How can a nanobody grip a surface where exposed strands mix greasy side chains with acidic ones, and a cluster of arginines sits nearby? That is the problem posed by this site on the nucleotidyl transferase AbiEii toxin, from a type IV toxin–antitoxin system of Paenibacillus.

Target sequence: MSIRGRIEQALASIAQLTAGSGAPWIVGGSAGLMLRGAVLTSEPRDLDLYTDEADVDRLHALLQPFSTDIPVLDETGIYRSRLSHYLIDDVPVELVGGFVVRAHDSCYETQVRSLLLPYAQQVTVGRGGSAPVATVSVVPLAHELWFNVLRDRPDRYELIIEAYCEDEARHKPALEQLESRNQLSAALKAEVRRWIAEQRVGQLI

Starting nanobody: QLQLVESGGGLVQAGGSMRLSCAASRNVVNWYMGWHRQAPGKQRELVAKIVEMYIYYADSVKGRFTISRDNTKNTVYLQMNSLKVEDTAVYYCAAEVPQYDLTYWGQGTQVTVSS

Computed backbone of the complex, before any changes:
Amino acid sequence: MSIRGRIEQALASIAQLTAGSGAPWIVGGSAGLMLRGAVLTSEPRDLDLYTDEADVDRLHALLQPFSTDIPVLDETGIYRSRLSHYLIDDVPVELVGGFVVRAHDSCYETQVRSLLLPYAQQVTVGRGGSAPVATVSVVPLAHELWFNVLRDRPDRYELIIEAYCEDEARHKPALEQLESRNQLSAALKAEVRRWIAEQRVGQLI
Amino acid sequence: QLQLVESGGGLVQAGGSMRLSCAASRNVVNWYMGWHRQAPGKQRELVAKIVEMYIYYADSVKGRFTISRDNTKNTVYLQMNSLKVEDTAVYYCAAEVPQYDLTYWGQGTQVTVSS
Repeated sequence: MSIRGRIEQALASIAQLTAGSGAPWIVGGSAGLMLRGAVLTSEPRDLDLYTDEADVDRLHALLQPFSTDIPVLDETGIYRSRLSHYLIDDVPVELVGGFVVRAHDSCYETQVRSLLLPYAQQVTVGRGGSAPVATVSVVPLAHELWFNVLRDRPDRYELIIEAYCEDEARHKPALEQLESRNQLSAALKAEVRRWIAEQRVGQLI
Repeated sequence: QLQLVESGGGLVQAGGSMRLSCAASRNVVNWYMGWHRQAPGKQRELVAKIVEMYIYYADSVKGRFTISRDNTKNTVYLQMNSLKVEDTAVYYCAAEVPQYDLTYWGQGTQVTVSS
């Protein structure tokens, strides 16, 4: 089975394990970008999942047969989250609960149930695997944009801005909601708007 | 801030054994801890990593190397048995959280396997 096929099988298994629970989760990281159709320099070998702080213990209980640790609060550098790890269908899975990034006079908290899921991209996974085919949610580009701006990754956020501008009307509502629900500095929001405007002009020329 | 200090490197005969240690300056129990190595003129490669009950080994060392962890000492170990000349490298301890894209590295310890 290919690396992508193994990732998709693990996601289908997670979807089955959590079905009917109401516990929210969403795919981020390199696997999320791959599922969106991004061309990556290397294929992801693991999964990064987000959930809200309030849902961490519920998700852990549902995934517990596959856990390799227990959820523990970590605060390191600009990041805060409750971290836990699983091995599902030979894929390492990292669950990141209540994720907060504090940088540049700004504070971004992932709001999975109220923001990320309503604006998520839906992807069908698990075709040809043992688990039933499932639909999973991938974080909106707005999440990837601000996450990478706050951690000073222009190699990442420049590519994300290119993708954003290819279908700006689709991605703009998530960006506006993310910015309105977080404490992002006015100066940094202005920079992001300037970068988007520059990309838009470059694509028209 | 996290500091990682490796120890235990040195010269060893092929077929011999050596144990590397890496002490972390604080508790990182839910982080991946691991060992990478870099031979002269080659790229750094992952050798082994551990987070609690999950353990990974590169194919080139599987069955010969064992990674373990003592959380009471904030220390990760690499037991290297049946050493080969091709295991000669600088070995680096790493601590990481993939979602943060955050990796701390030690300064490295030389392992030299003589024929």

All structures and binding changes here are computed from modelled interfaces, not measured. Numbering runs sequentially along each chain, with no antibody scheme. Every swap is in the binder, and each round is compared with the template, the best design so far.

## Round 1: Positions 53 and 99

Problem: M53 in CDR2 pairs its backbone with target T68, while Q99 in CDR3 lies against target D48, Y50 and V96. What does M53T/Q99A do?

Solution: It brings a large predicted gain and becomes the template. T53 keeps the pairing and adds a hydrogen bond to the target T68 backbone, while A99 retains a backbone bond to target E94. Shorter side chains may fit more easily, though neither swap can be credited alone.

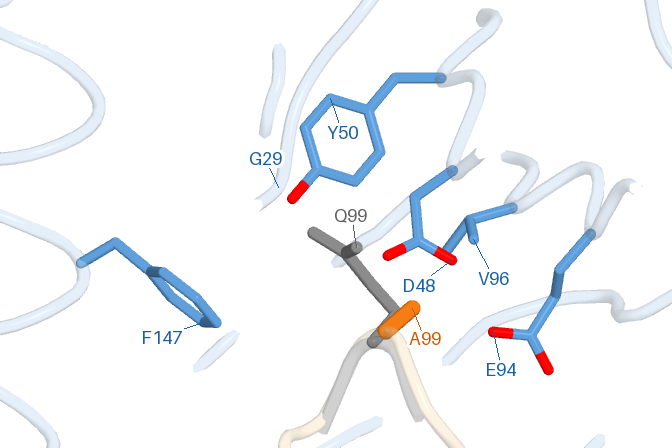
Q99A, with the old side chain gray, the new one orange, and target residues including D48, E94 and V96 blue. Each close-up shows one of several predicted models, with close polar atoms joined by dashes; the text counts only contacts that most of the models share.

## Round 2: Positions 26 and 52

Problem: R26 in CDR1 hydrogen-bonds to target T76, and E52 in CDR2 rests on target D69. How does R26K/E52A fare?

Solution: The pair is expected to enhance affinity and is carried forward. K26 keeps the hydrogen bond and forms a salt bridge with target D74, while A52 contacts target T68 and D69. Removing one acid from beside another plausibly relieves repulsion.

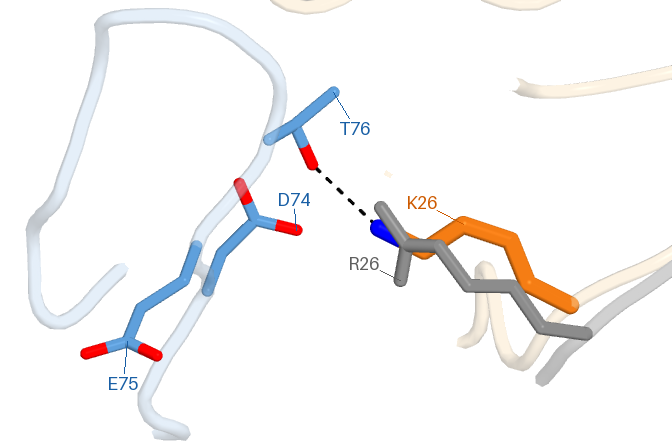
R26K beside target D74, E75 and T76.

## Round 3: Positions 100 and 104

Problem: In CDR3, Y100 hydrogen-bonds to target D74 and S81 and nestles against target Y79 and F99. Y104 touches target T76. What follows from Y100W/Y104R?

Solution: Predicted affinity is about the same, so the template stays. W100 keeps the aromatic contacts and the bond to target S81, while R104 finds no lasting partner. The broader ring may make up for lost hydrogen bonding through extra packing.

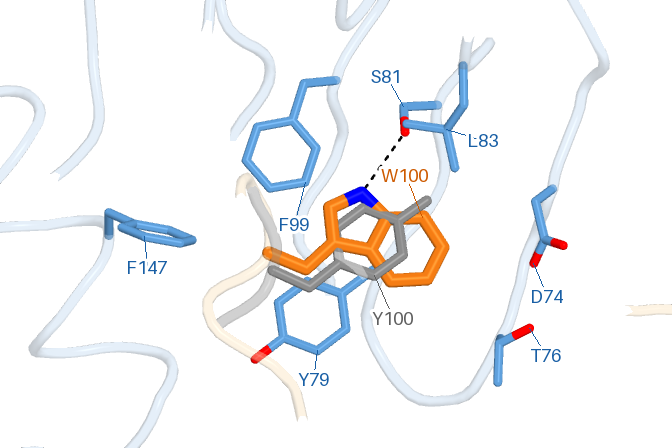
Y100W among target D74, Y79, S81 and F99.

## Round 4: Positions 31 and 32

Problem: In CDR1, W31 covers target D74 and T76, hydrogen-bonding to the former, and Y32 leans on target H85. What about W31Y/Y32A?

Solution: This variant is predicted to bind much more weakly. Y31 hydrogen-bonds to target D74 and T76, but A32 loses touch with the target. Reduced aromatic coverage is a likely cause.

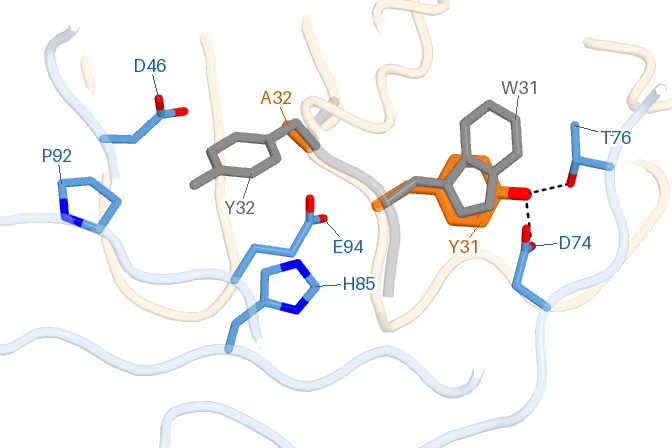
W31Y/Y32A with target D74, T76 and H85.

## Round 5: Positions 26 and 32

Problem: K26 engages target D74 and T76, and Y32 meets target H85. How does K26I/Y32D change things?

Solution: The predicted loss is large. I26 makes no stable contact, and D32 sits near target D46. The pair appears to trade a charge attraction for a repulsion.

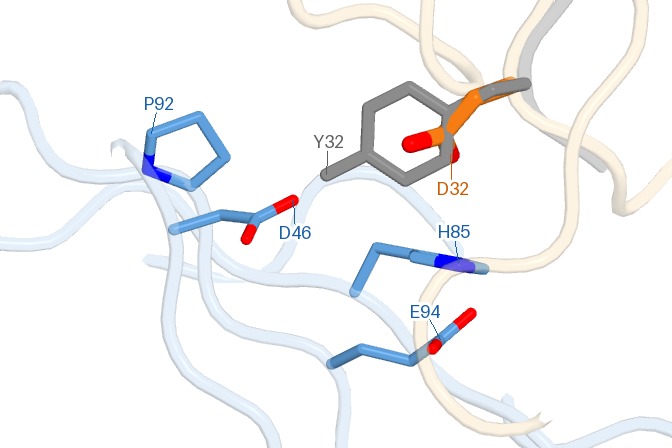
Y32D near target D46 and H85.

## Round 6: Positions 56 and 100

Problem: Y56 in CDR2 has no regular partner, whereas Y100 bonds to target D74, Y79 and S81. What comes of Y56N/Y100P?

Solution: It is expected to reduce affinity sharply. The binder cannot be placed reliably, so its contacts are unknown. Proline lacks both an aromatic ring and a backbone NH, and may distort CDR3.

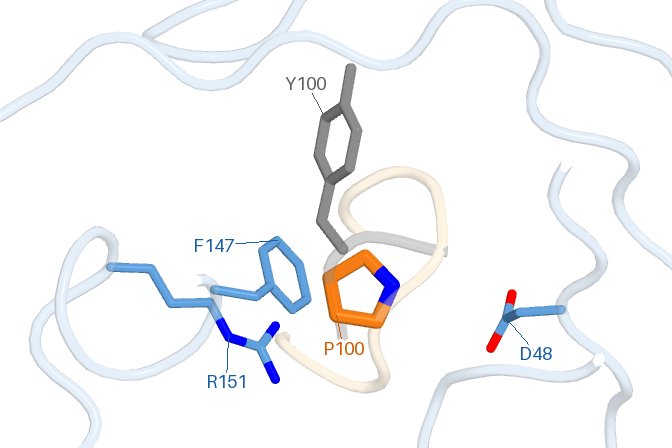
Y100P near target D48, F147 and R151, with the old binder laid onto the new pose.

## Round 7: Positions 54 and 98

Problem: Y54 in CDR2 lies on target L87 and P92, and P98 in CDR3 presses against target E94. Where does Y54F/P98A lead?

Solution: The design is predicted to bind more weakly. F54 keeps both contacts, but A98 only grazes target D46, D48 and E94. Losing proline's packing and rigidity may be responsible, although the missing tyrosine hydroxyl could also matter.

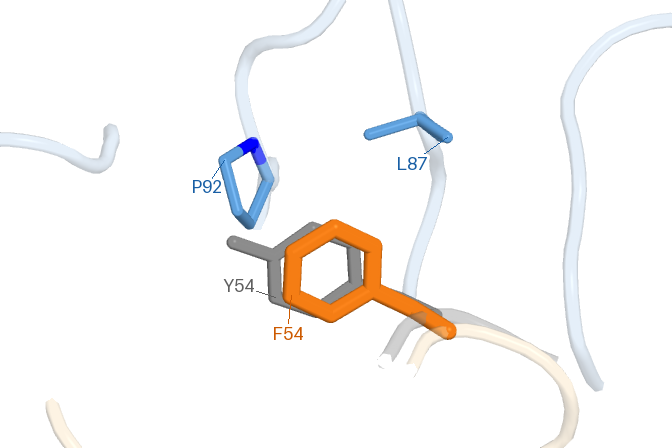
Y54F against target L87 and P92.

## Round 8: Positions 99 and 102

Problem: In CDR3, A99 contacts target E94 and V96, and L102 rests against target Y79. What is the effect of A99D/L102Q?

Solution: A large predicted loss follows, with no dependable binding geometry. An aspartate would plausibly be unwelcome near target D48 and E94, and glutamine offers a less greasy face to the target's tyrosine.

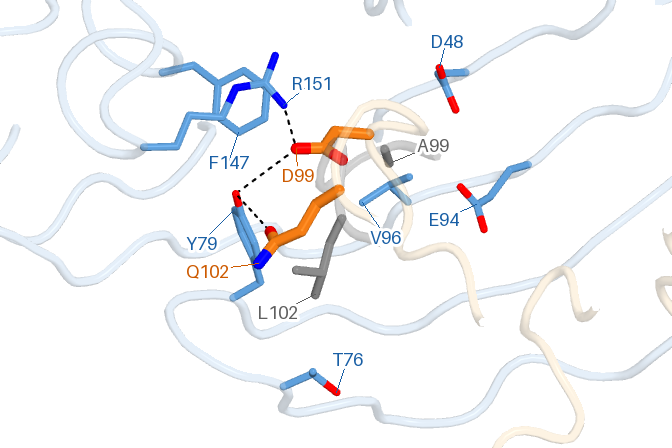
A99D/L102Q with target D48, Y79, E94 and V96.

## Round 9: Positions 26 and 56

Problem: K26 pairs with target D74 and bonds to target T76, while Y56 has no consistent contact. How does K26R/Y56E compare?

Solution: Modelled affinity hardly moves, and the template is kept. R26 holds the hydrogen bond without the salt bridge, and E56 merely brushes target R45. This suggests that the bridge is dispensable and that round 2 may owe more to E52A.

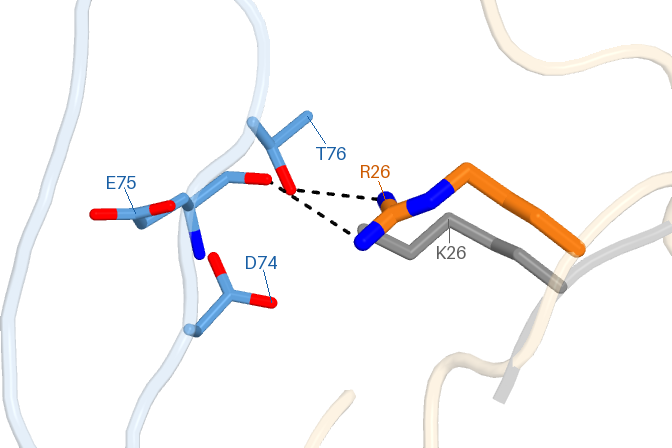
K26R beside target D74, E75 and T76.

## Round 10: Positions 100 and 101

Problem: Y100 sits against target Y79 and F99, and its CDR3 neighbour D101 forms salt bridges with target R151, R153 and R156. What happens with Y100D/D101T?

Solution: Much weaker binding is predicted. The binder shifts, D100 bonds to target S30 but approaches the acidic target D48, and T101 scarcely reaches target R151. Lost ring packing and poorer charge matching probably both contribute.

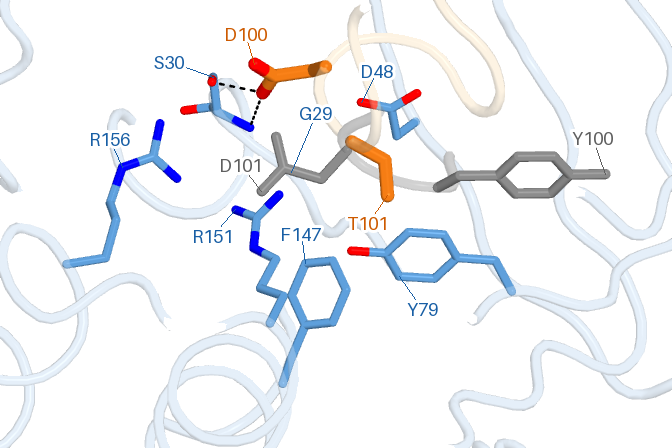
Y100D/D101T near target S30, D48 and R151, with the old binder laid onto the new pose.

## Round 11: Positions 100 and 101 again

Problem: Y100 also hydrogen-bonds to target D74 and S81, while D101 faces the target's arginines. What does Y100F/D101G give?

Solution: It gives a large predicted loss. F100 makes just a backbone bond to target R151, G101 cannot form salt bridges, and binder K26 loses its partners. Besides removing a charge, glycine may loosen the loop.

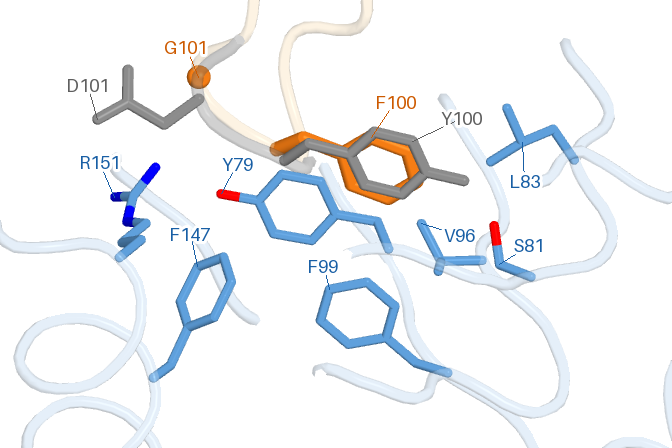
Y100F/D101G with target Y79, S81, F99 and R151.

## Round 12: Positions 31 and 101

Problem: W31 lies over target D74 and T76, and D101 pairs with the target's arginine cluster. How does W31Y/D101G turn out?

Solution: These swaps are expected to reduce affinity greatly. Y31 hydrogen-bonds to both partners but no longer packs against them, and G101 hardly meets target R151. Intact Y100 seems unable to offset the lost packing and salt bridges.

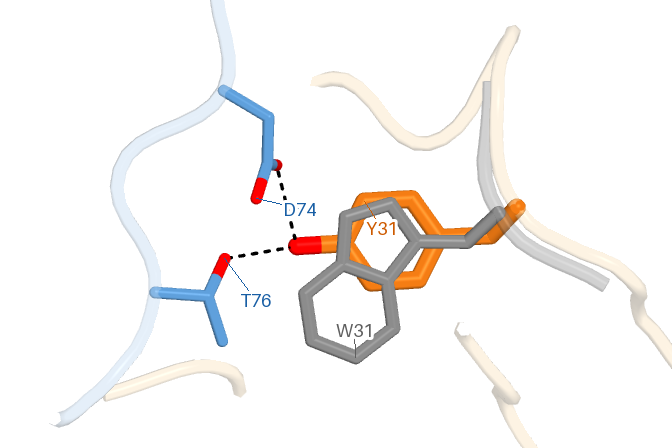
W31Y beside target D74 and T76.

## Round 13: Positions 54 and 97

Problem: Y54 covers target L87 and P92, and V97 in CDR3 touches target L83. What should we expect of Y54K/V97H?

Solution: Predicted affinity falls steeply. No trustworthy arrangement of the complex emerges, but charged or polar side chains are probably poor matches for these hydrophobic patches.

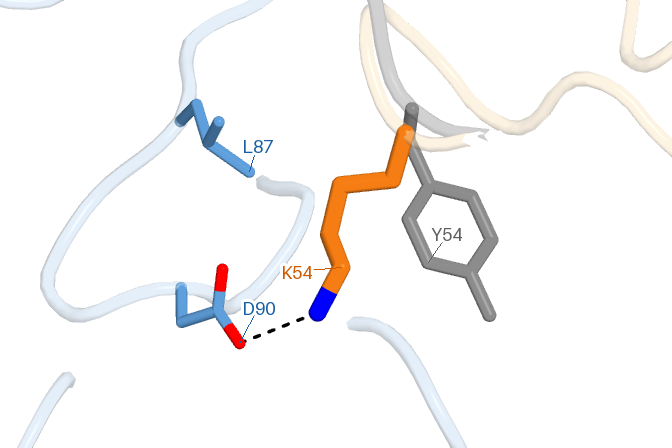
Y54K near target L87 and D90, with the old binder laid onto the new pose.

## Round 14: Positions 31 and 100

Problem: W31 and Y100 both hydrogen-bond to target D74, and Y100 also reaches target S81. What results from W31Y/Y100F?

Solution: The variant is predicted to bind far more weakly. Y31 still bonds to target D74, and F100 still meets target Y79 and F99, but the hydroxyl's bonds at position 100 are gone. These may matter, though every variant carrying W31Y fares badly, so the blame cannot be divided.

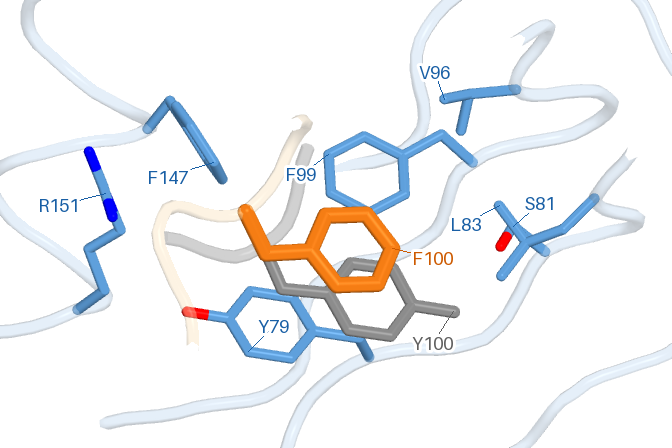
Y100F among target Y79, S81 and F99.

## Round 15: Positions 31 and 52

Problem: W31 rests on target D74 and T76, and A52 on target T68 and D69. What does W31N/A52E do?

Solution: The result is a large predicted loss. N31 has no lasting contact, E52 touches only target T68, and binder K26 lets go of its partners. CDR1 may need the big ring for support, and an acid returns to the neighbourhood of target D69.

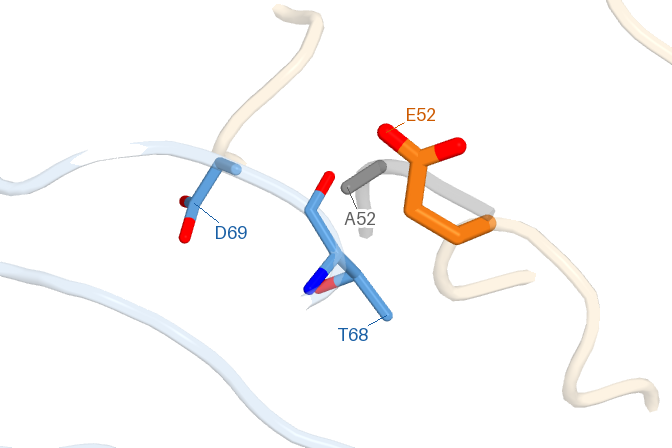
A52E beside target T68 and D69.

## Round 16: Positions 97 and 104

Problem: V97 meets target L83, and Y104 meets target T76. How does V97Y/Y104R fare?

Solution: It is expected to reduce affinity severely, and the binder's placement is uncertain. Since Y104R is tolerated alongside Y100W in round 3, suspicion falls on tyrosine being too bulky for position 97.

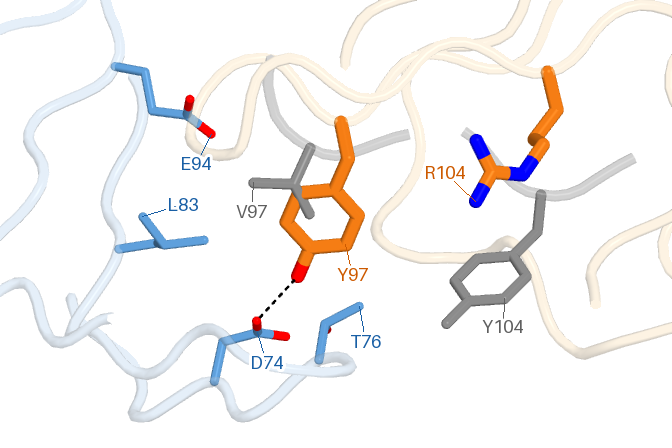
V97Y/Y104R with target T76, L83 and E94.

## Round 17: Positions 52 and 53

Problem: A52 lies against target T68 and D69, while T53, in the current template, only skims target T68. What follows from A52G/T53S?

Solution: The design is predicted to bind more tightly and becomes the template. G52 makes little contact, but S53 pairs its backbone with target T68, and binder Y54 now packs there too. Smaller residues may let CDR2 settle against the target.

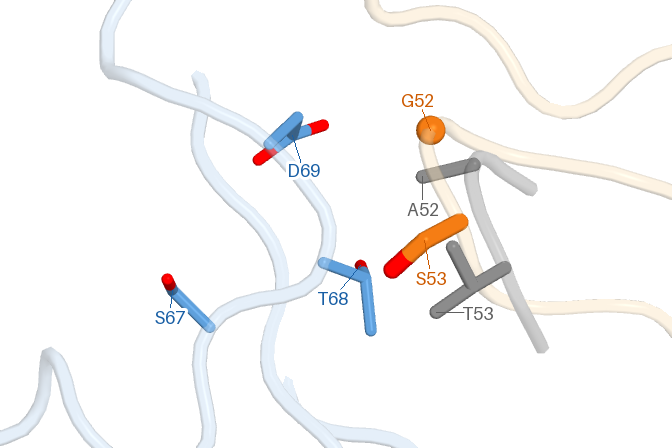
A52G/T53S alongside target S67, T68 and D69.

## What the predictions favor

The best design overall carries R26K/E52G/M53S/Q99A. Its interface is modelled with confidence, and it is predicted to bind far more tightly than the start.

Final sequence: QLQLVESGGGLVQAGGSMRLSCAASKNVVNWYMGWHRQAPGKQRELVAKIVGSYIYYADSVKGRFTISRDNTKNTVYLQMNSLKVEDTAVYYCAAEVPAYDLTYWGQGTQVTVSS

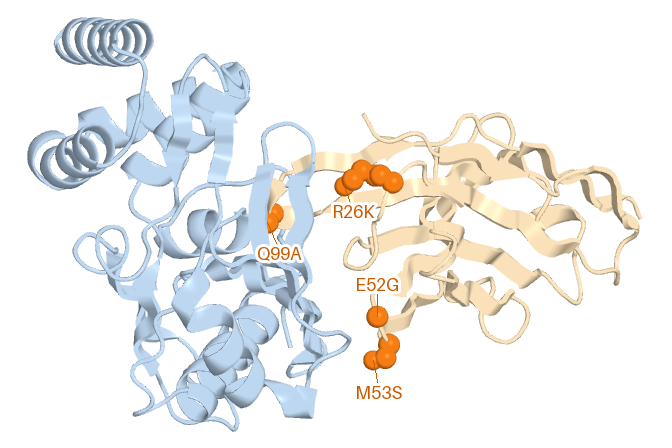
The final complex, with the target pale blue, the binder pale orange, and side chains that differ from the start as orange spheres.

Because the swaps come in pairs, preferences at single positions are inferences. In CDR3, the predictions favor an aromatic hydrogen-bond donor at 100, tyrosine or tryptophan, against target Y79, S81 and F99, and aspartate at 101 facing the target's arginines. Compact V97, P98 and A99 and hydrophobic L102 pack around them.

In CDR1, they favor W31 over target D74 and T76, Y32 against target H85, and lysine or arginine at 26. In CDR2, they favor small residues at 52 and 53 beside target T68, and an aromatic ring at 54 on target L87 and P92.

The changes to avoid, by these predictions, are stripping away those rings or the charge at 101, crowding position 97, and placing acids at 32, 52, 99 or 100, close to the target's own carboxylates.